# A Helical Minibinder on the Strand Face of a DUF985 Domain

The surface covered by this binder is a face of β-strands rimmed by loops, where aromatic side chains lie close to acidic and basic ones. It belongs to a DUF985 domain-containing protein from Opitutae, and the binder is a helical minibinder of 64 residues. All structures described here are computed models, and whether a substitution raised, lowered or preserved binding was also judged by computation, not measured.

Target sequence: MLWEQEVESSNLSVPTIFSSVTAEEVRDKLGLEPHPEGGWFRRTYQSEECLHLERGTRFAGTSIYYLLSGEENSVLHCLKSDEIFYYHLGCGLTLHLFDEVGYAKKSLGPDLFNGEEQQIIIEAGTTFAAEPSSRSSWCLISCSVCPGFEFEDFDWGDTHNLIMRFPEHEGLLDRLSKEPHHENS

Starting binder sequence: MEEAIKAIRYLLRSMPWPYPQSSSKEEKKKLIKFIAKQLAKKGLKRTKEEVYEILKENFGLTLN

The two are predicted to dock like this:
């Protein structure tokens, strides 16, 4: 009698149930809407309670689902509010963070015992970018913003200043600040 | 003109924007106003009407 494990020594390590789910099935199940620059998202929470801040009135919190695949990524930027990323499904997300101390790379993903986190907090004022951990796959995450997101909370990623402060990261900073190219090669 | 399109694409890719085509007209107007403000900060000043035309022609976003 022949087991699939004995035919292929790694067969039992492949969770076919979750690996068979497509990005299309996820977006349809969750009712996600297309983003004009790629990816799919939907605001799922907007608090009824508001905060009156010096920079203006904000909801106390907002949250979205966000589905990214392939070369869909965010570019360097920062917010005046804290942002929390939550892993849900897929290959995971790689976060690149720059602050007063330096560069940190964090992995949002399911493998708690192998260097991945399922929740990552980006404090207000941190410059960061994010990309799917695998270009051949997809990831589903949530992003919460507290106080709630308004466009006025956005600041540009200051790539030039970051390169001056961290010249050892110039190549990475250039890549994270440039528009994606359609390179199938 | 081309630089304005690049700057807008950068803004849209910076983070998940919550205002898709199905958003209310008022939410879309907030996006247009924000983009015009950000372009001005980069020396790429555009009126809100010009930003709307760029969004319509290059990104498929309309007020309807």
């Amino acid at each position: 009698m022949l087991w699939e494990q004995e035919v292929e020594s790694s067969n039992l390590s492949v969770p076919t149930i979750f690996s068979s789910v497509t990005a299309e099935e996820v977006r349809d199940k969750l009712g996600l809407e297309p983003h004009p620059e790629g990816g799919w998202f939907r605001r799922t929470y907007q608090s009824e309670e508001c905060l009156h801040l010096e920079r203006g009135t904000r909801f106390a919190g907002t949250s979205i689902y966000y589905l990214l695949s392939g070369e869909e990524n965010s570019v360097l930027h920062c917010l005046k509010s804290d942002e929390i990323f939550y892993y849900h499904l897929g290959c995971g997300l790689t976060l690149h963070l720059f602050d007063e101390v330096g560069y940190a790379k964090k992995s949002l993903g399911p493998d708690l015992f192998n260097g991945e986190e399922q929740q990552i907090i980006i404090e207000a004022g941190t410059t960061f970018a994010a990309e799917p951990s695998s270009r051949s796959s997809w990831c589903l995450i949530s992003c919460s913003v507290c106080p709630g997101f308004e466009f006025e909370d956005f600041d540009w990623g200051d790539t030039h200043n970051l390169i001056m402060r961290f010249p050892e990261h110039e190549g990475l900073l250039d890549r994270l600040s440039k528009e994606p190219h359609h390179e199938n090669s | 003109m081309e630089e304005a399109i690049k700057a807008i694409r950068y803004l849209l890719r910076s983070m998940p924007w919550p205002y898709p085509q199905s958003s209310s007209k008022e939410e879309k107007k907030k996006l247009i106003k924000f983009i015009a403000k950000q372009l001005a900060k980069k020396g790429l000043k555009r009126t809100k009407e010009e930003v709307y035309e760029i969004l319509k022609e290059n990104f498929g976003l309309t007020l309807n």

In the starting model, helix 1 of the binder ran past the target's E37, V75 and W156, with binder residues R9 and R13 both forming salt bridges to E37. The loop after helix 1 brought M15, P16, W17 and P20 against target residues including I64, H77, F149 and F41. Helix 2 set K30, L31 and F34 against F151, and Q38 and K42 against W156. F59, in helix 3, touched E37. This design was the first baseline.

## 1. K6→H in helix 1

The first mutant carried the substitution K6→H, near the start of helix 1. In the baseline, K6 lay against the target's E179, a residue of opposite charge, without forming a salt bridge.

For the K6→H variant, binding to the target probably persisted unchanged, and the baseline was kept. H6 made only a glancing contact with E179. The likely inference is that the lysine's contact had contributed little, so a smaller, less strongly charged side chain cost little.

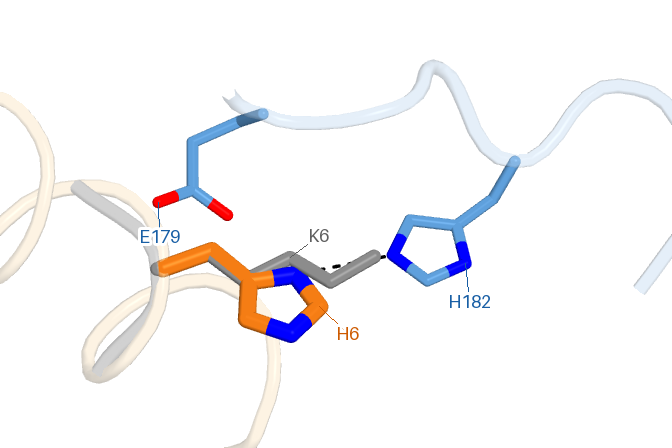
Close-up of K6→H, with the old side chain in gray, the new one in orange and target residues E179 and H182 in blue. Only one of the repeated predictions is pictured each time, with dashes for its possible hydrogen bonds; the discussion ignores those that don't recur across predictions.

## 2. Q38→M in helix 2

This mutant carried Q38→M, in the second half of helix 2. Q38 packed against the target's F154 and W156, and its side chain hydrogen-bonded to W156.

Q38→M was expected to improve binding, and it became the new baseline. M38 still packed on F154 and W156 and added D155, while its backbone now hydrogen-bonded to W156. Elsewhere, S14 gained a side-chain hydrogen bond to the backbone of V75, and Y10 exchanged some of its contacts. A plausible reason is that methionine, being apolar and flexible, suits two aromatic neighbors better than an amide does.

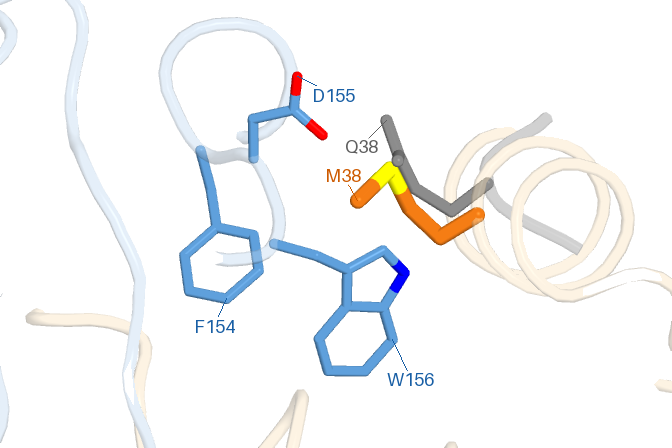
Close-up of Q38→M with target residues F154, D155 and W156.

## 3. S14→L at the end of helix 1

The substitution here was S14→L. In the baseline, S14 was closely engaged: its side chain hydrogen-bonded to the backbone of the target's V75, its own backbone hydrogen-bonded to H77, and it packed against H77 and F154.

The S14→L variant was predicted to bind the target far worse, so the baseline stood. The model no longer settled on a trustworthy placement of the binder, and no new contacts can be described. Leucine has no hydroxyl and is larger than serine, so loss of the side-chain hydrogen bond probably contributed.

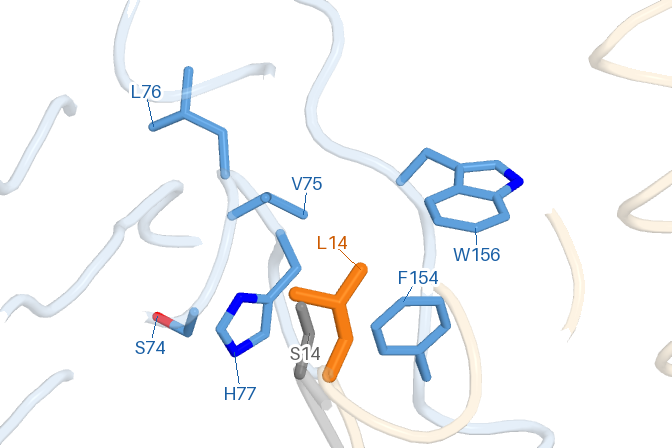
Close-up of S14→L with target residues S74, V75, L76, H77, F154 and W156.

## 4. Y19→I in the loop after helix 1

This mutant carried Y19→I, in the loop joining helices 1 and 2. Y19 packed against the target's H35 and P36.

In the model, engagement of the target by the Y19→I variant intensified greatly, and it became the new baseline. I19 packed on F151 instead. W17 let go of F151 and reached Q46, T62 and I64, while P16 lost its contact with E83 and S22 its hydrogen bond to E33. The isoleucine, smaller and wholly apolar, probably suits the aromatic F151, though the shift of W17 may matter as much.

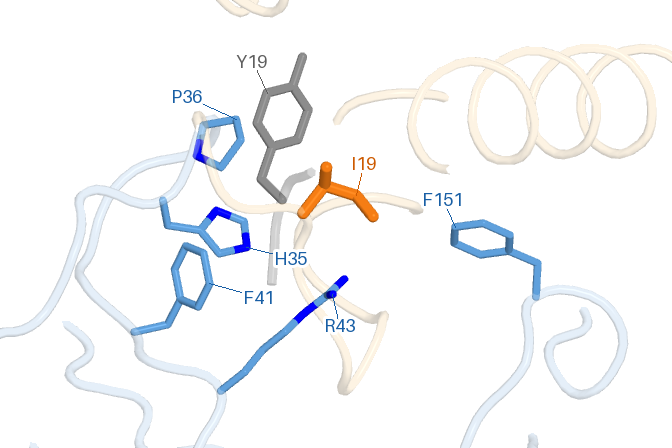
Close-up of Y19→I with target residues H35, P36, F41, R43 and F151.

## 5. L31→F in helix 2

The substitution was L31→F, on the face of helix 2 that meets the target. L31 packed against F151.

With L31→F, the complex was predicted to form far less readily, and the baseline was retained. F31 still packed on F151, so the local contact alone does not explain the result. Elsewhere, Y10 lost its side-chain hydrogen bond to the backbone of E179 and W17 its contact with Q46, while W17 gained F41. One possibility is that the bulkier ring fits less well in a place that leucine already filled.

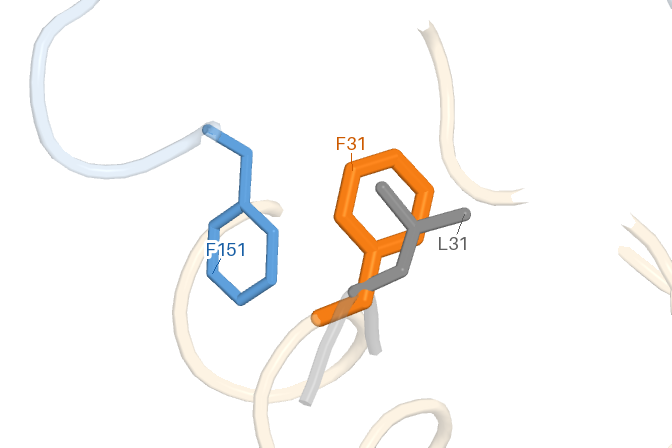
Close-up of L31→F with target residue F151.

## 6. W17→P in the loop

This mutant carried W17→P, in the middle of the loop. W17 had broad contacts with the target, packing on R43, Q46, T62, I64 and F149.

For the W17→P variant, binding to the target probably deteriorated severely, and the baseline was unchanged. P17 packed on H35, F41, I64 and Y66. The neighboring P18 lost its contact with F41 and its backbone hydrogen bond to R43. The likeliest reason is the loss of a large aromatic surface that proline cannot replace.

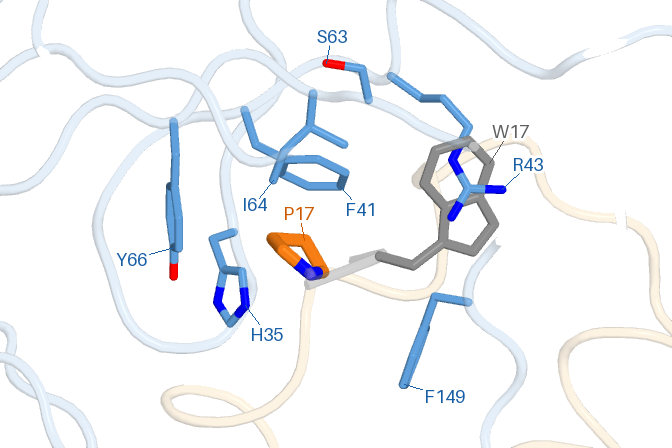
Close-up of W17→P with target residues H35, F41, R43, S63, I64, Y66 and F149.

## 7. R9→L in helix 1

The substitution was R9→L, one helical turn before R13. R9 packed against the target's E37 and E179 and formed salt bridges with both.

R9→L was expected to improve binding, and it became the new baseline. L9 kept only its packing on E37, and both salt bridges were gone. R13 gained a contact with E72, and Y10 lost its hydrogen bond to the backbone of E179. This gain runs against simple charge matching. Perhaps R9 was partly redundant, since R13 still paired with E37, but the contacts do not settle the matter.

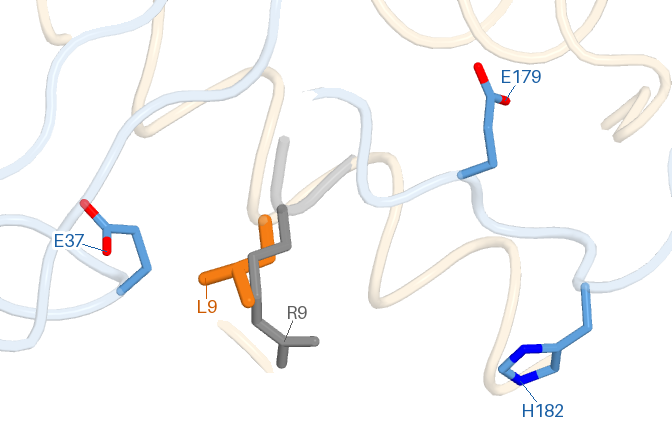
Close-up of R9→L with target residues E37, E179 and H182.

## 8. K30→R in helix 2

This mutant carried K30→R, in the first half of helix 2. K30 formed a salt bridge with the target's E150 and packed on F151.

The K30→R variant was predicted to bind the target about as well, so the baseline stayed in place. R30 kept both the salt bridge to E150 and the packing on F151. The two side chains are both long and positively charged, which probably accounts for the even result.

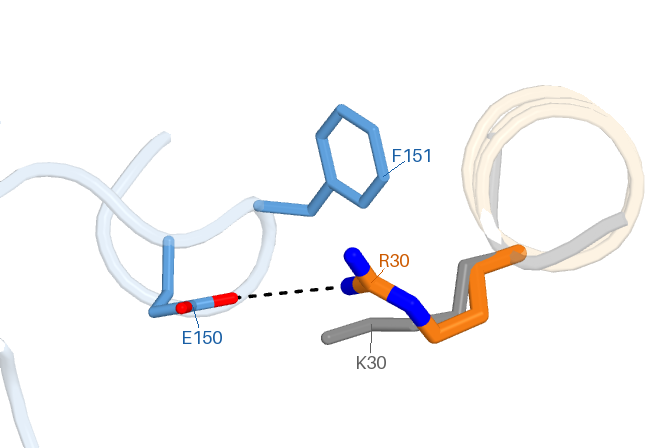
Close-up of K30→R with target residues E150 and F151.

## 9. K42→Y near the end of helix 2

The substitution was K42→Y. K42 packed on the target's W156 and formed a salt bridge with E179.

In the model, engagement of the target by the K42→Y variant waned sharply, and the baseline was kept. The binder's placement became too uncertain for new contacts to be read. Tyrosine might have been thought a good partner for W156, but it carries no positive charge to pair with E179, and that loss is the likeliest reason.

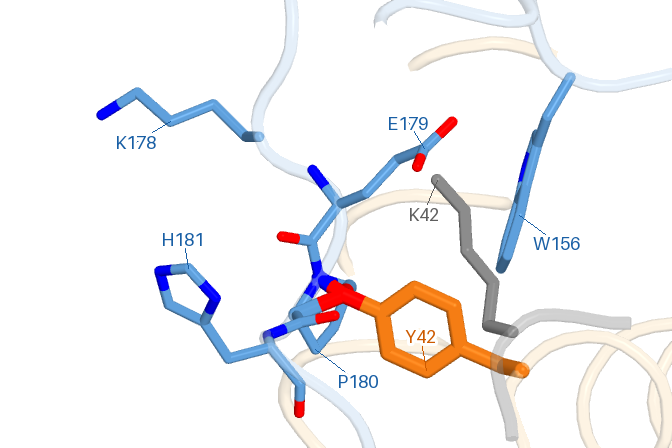
Close-up of K42→Y with target residues W156, K178, E179, P180 and H181.

## 10. S23→N in the loop

This mutant carried S23→N, close to the start of helix 2. S23 only grazed the target's R43.

With S23→N, the complex was predicted to form less readily, and the baseline was retained. N23 grazed R43 just as its predecessor had. Farther away, Y10 gained a contact with E179, while S14 lost its backbone hydrogen bond to H77. That loss may be related, but nothing at position 23 itself explains the result.

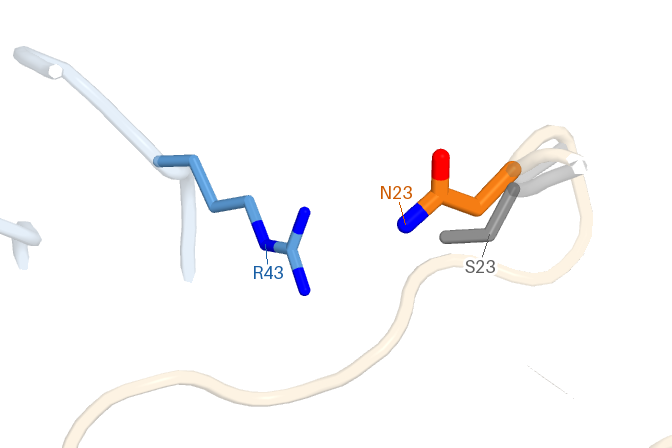
Close-up of S23→N with target residue R43.

## 11. Y10→H in helix 1

The substitution was Y10→H, on the target-facing side of helix 1. Y10 packed against V75 and K178.

For the Y10→H variant, binding to the target probably persisted unchanged, and the baseline stood. H10 still packed on V75 and exchanged K178 for E179. Both side chains are aromatic rings with some polar character, so either can plausibly serve beside V75.

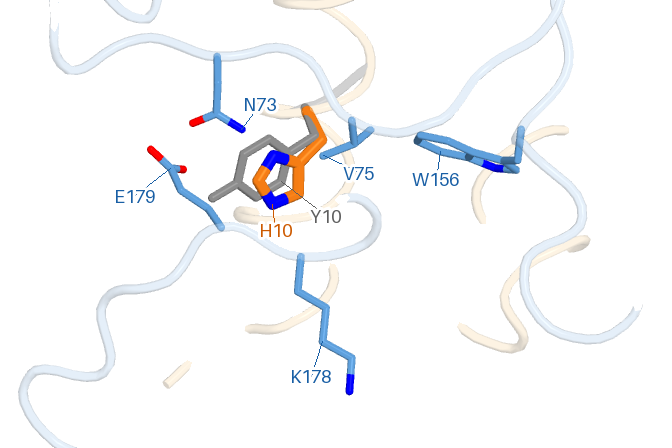
Close-up of Y10→H with target residues N73, V75, W156, K178 and E179.

## 12. P20→L in the loop

This mutant carried P20→L, toward the far end of the loop. P20 packed on the target's F41 and R43.

P20→L was expected to weaken binding, and the baseline was unchanged. L20 left F41 and R43 and packed on E33 and H35 instead. S22 gained a hydrogen bond to E33, and L12 a contact with H35, yet these did not compensate. An apolar leucine beside the charged E33 is probably a poorer match than proline against F41.

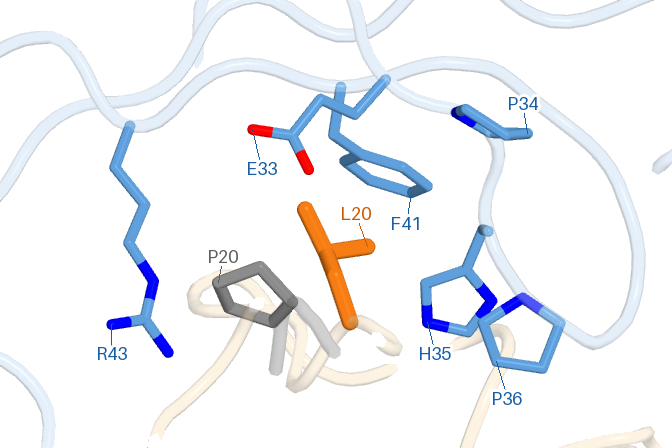
Close-up of P20→L with target residues E33, P34, H35, P36, F41 and R43.

## 13. P16→R in the loop

The substitution was P16→R, where the loop leaves helix 1. P16 packed on the target's L79, V145 and F149.

The P16→R variant was predicted to bind the target far worse, so the baseline was kept. R16 formed a salt bridge with E83 and packed on I64, Y66, F85 and C143. Meanwhile R13 lost its salt bridge with E37, and W17 its contact with Q46. The new ion pair evidently did not offset the cost, perhaps because a long charged side chain suits such largely apolar surroundings poorly.

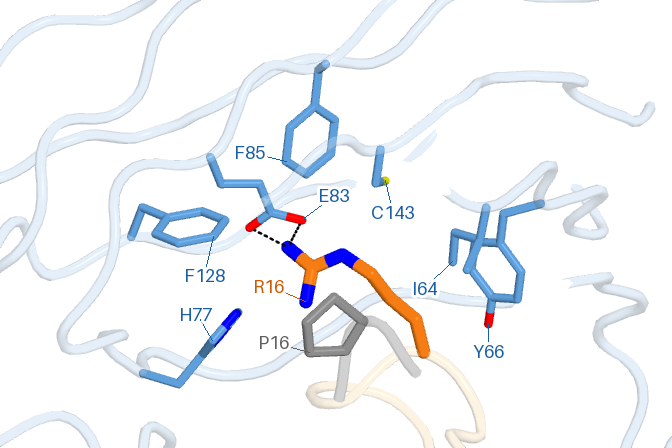
Close-up of P16→R, with the old binder laid onto the new pose and target residues I64, Y66, H77, E83, F85, F128 and C143.

## 14. L44→Y after helix 2

This mutant carried L44→Y, in the loop following helix 2. L44 had no steady contact with the target.

In the model, engagement of the target by the L44→Y variant waned severely, and the baseline was retained. No dependable placement of the binder emerged. Because L44 was not an interface residue, the contacts offer no explanation; an effect within the binder itself is possible but not shown.

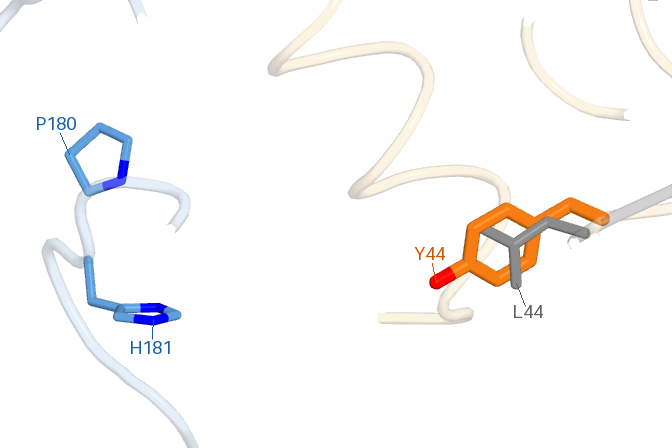
Close-up of L44→Y with target residues P180 and H181.

## 15. E27→P in helix 2

The substitution was E27→P, early in helix 2. E27 formed a salt bridge with the target's R43.

With E27→P, the complex was predicted to form much less readily, and the baseline stood. P27 had no steady contact with the target. R13 also lost its salt bridge with E37, while W17 exchanged Q46 for F151. The simplest inference is that an uncharged residue left R43 without its acidic partner.

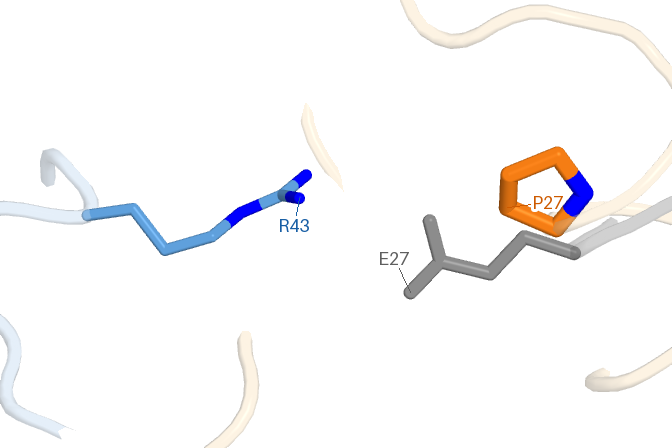
Close-up of E27→P with target residue R43.

## 16. P18→I in the loop

This mutant carried P18→I, between W17 and I19. P18 packed on the target's H35, F41 and I64, and its backbone hydrogen-bonded to R43.

For the P18→I variant, binding to the target probably deteriorated greatly, and the baseline was not replaced. I18 made only slight contact with F41 and F151, and the backbone hydrogen bond was gone. W17 lost Q46 and T62, and P20 lost R43. Isoleucine is apolar too, so polarity is not the issue; the loss of contacts across the loop probably is.

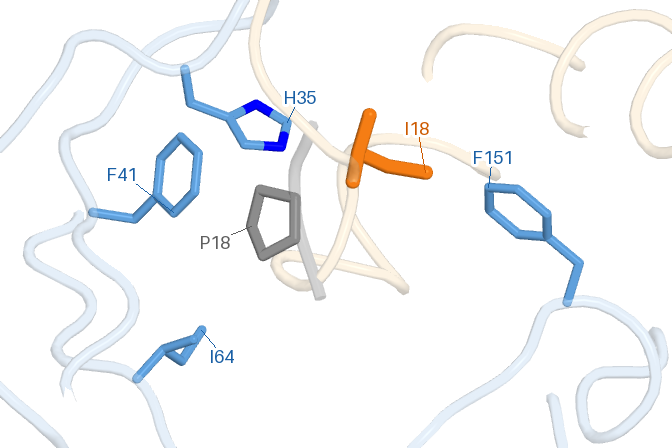
Close-up of P18→I with target residues H35, F41, I64 and F151.

## The resulting design

The best design overall carried Q38→M, Y19→I and R9→L together, and was predicted to bind far better than the starting design.

Final binder sequence: MEEAIKAILYLLRSMPWPIPQSSSKEEKKKLIKFIAKMLAKKGLKRTKEEVYEILKENFGLTLN

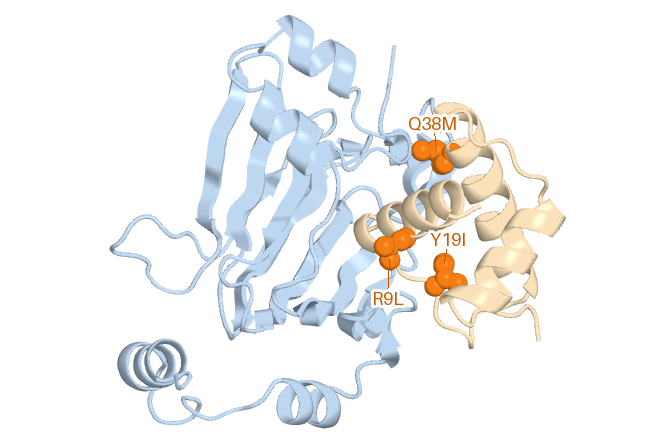
The whole final complex, with the target in pale blue, the binder in pale orange and the side chains that differ from the start as orange spheres.

## What this target wants from a binder

The predictions favor a compact, mostly apolar loop against the target's strands. Prolines were preferred at binder positions 16, 18 and 20 over the one alternative tried at each, and position 17 favored a tryptophan that spans R43 to F149. At position 19, isoleucine against F151 was strongly preferred to tyrosine.

Helix 2 needs both apolar and charged side chains. Leucine at 31 and methionine at 38 suit F151, F154 and W156. A positive charge at 30, from lysine or arginine alike, pairs with E150; lysine at 42 pairs with E179, and glutamate at 27 with R43.

On helix 1, the models favor a small serine at 14, which can hydrogen-bond to V75. Leucine is preferred at 9 while R13 holds E37, and position 10 accepts tyrosine or histidine. Position 6 appears tolerant.

What to avoid, on this evidence, is a charged side chain at 16, a larger apolar one at 14, and the loss of charge at 27 or 42. An added ion pair is no guarantee of a gain, nor is a lost one always a cost. Positions 23 and 44 also call for caution, since changes there were predicted to weaken binding for reasons the contacts do not reveal.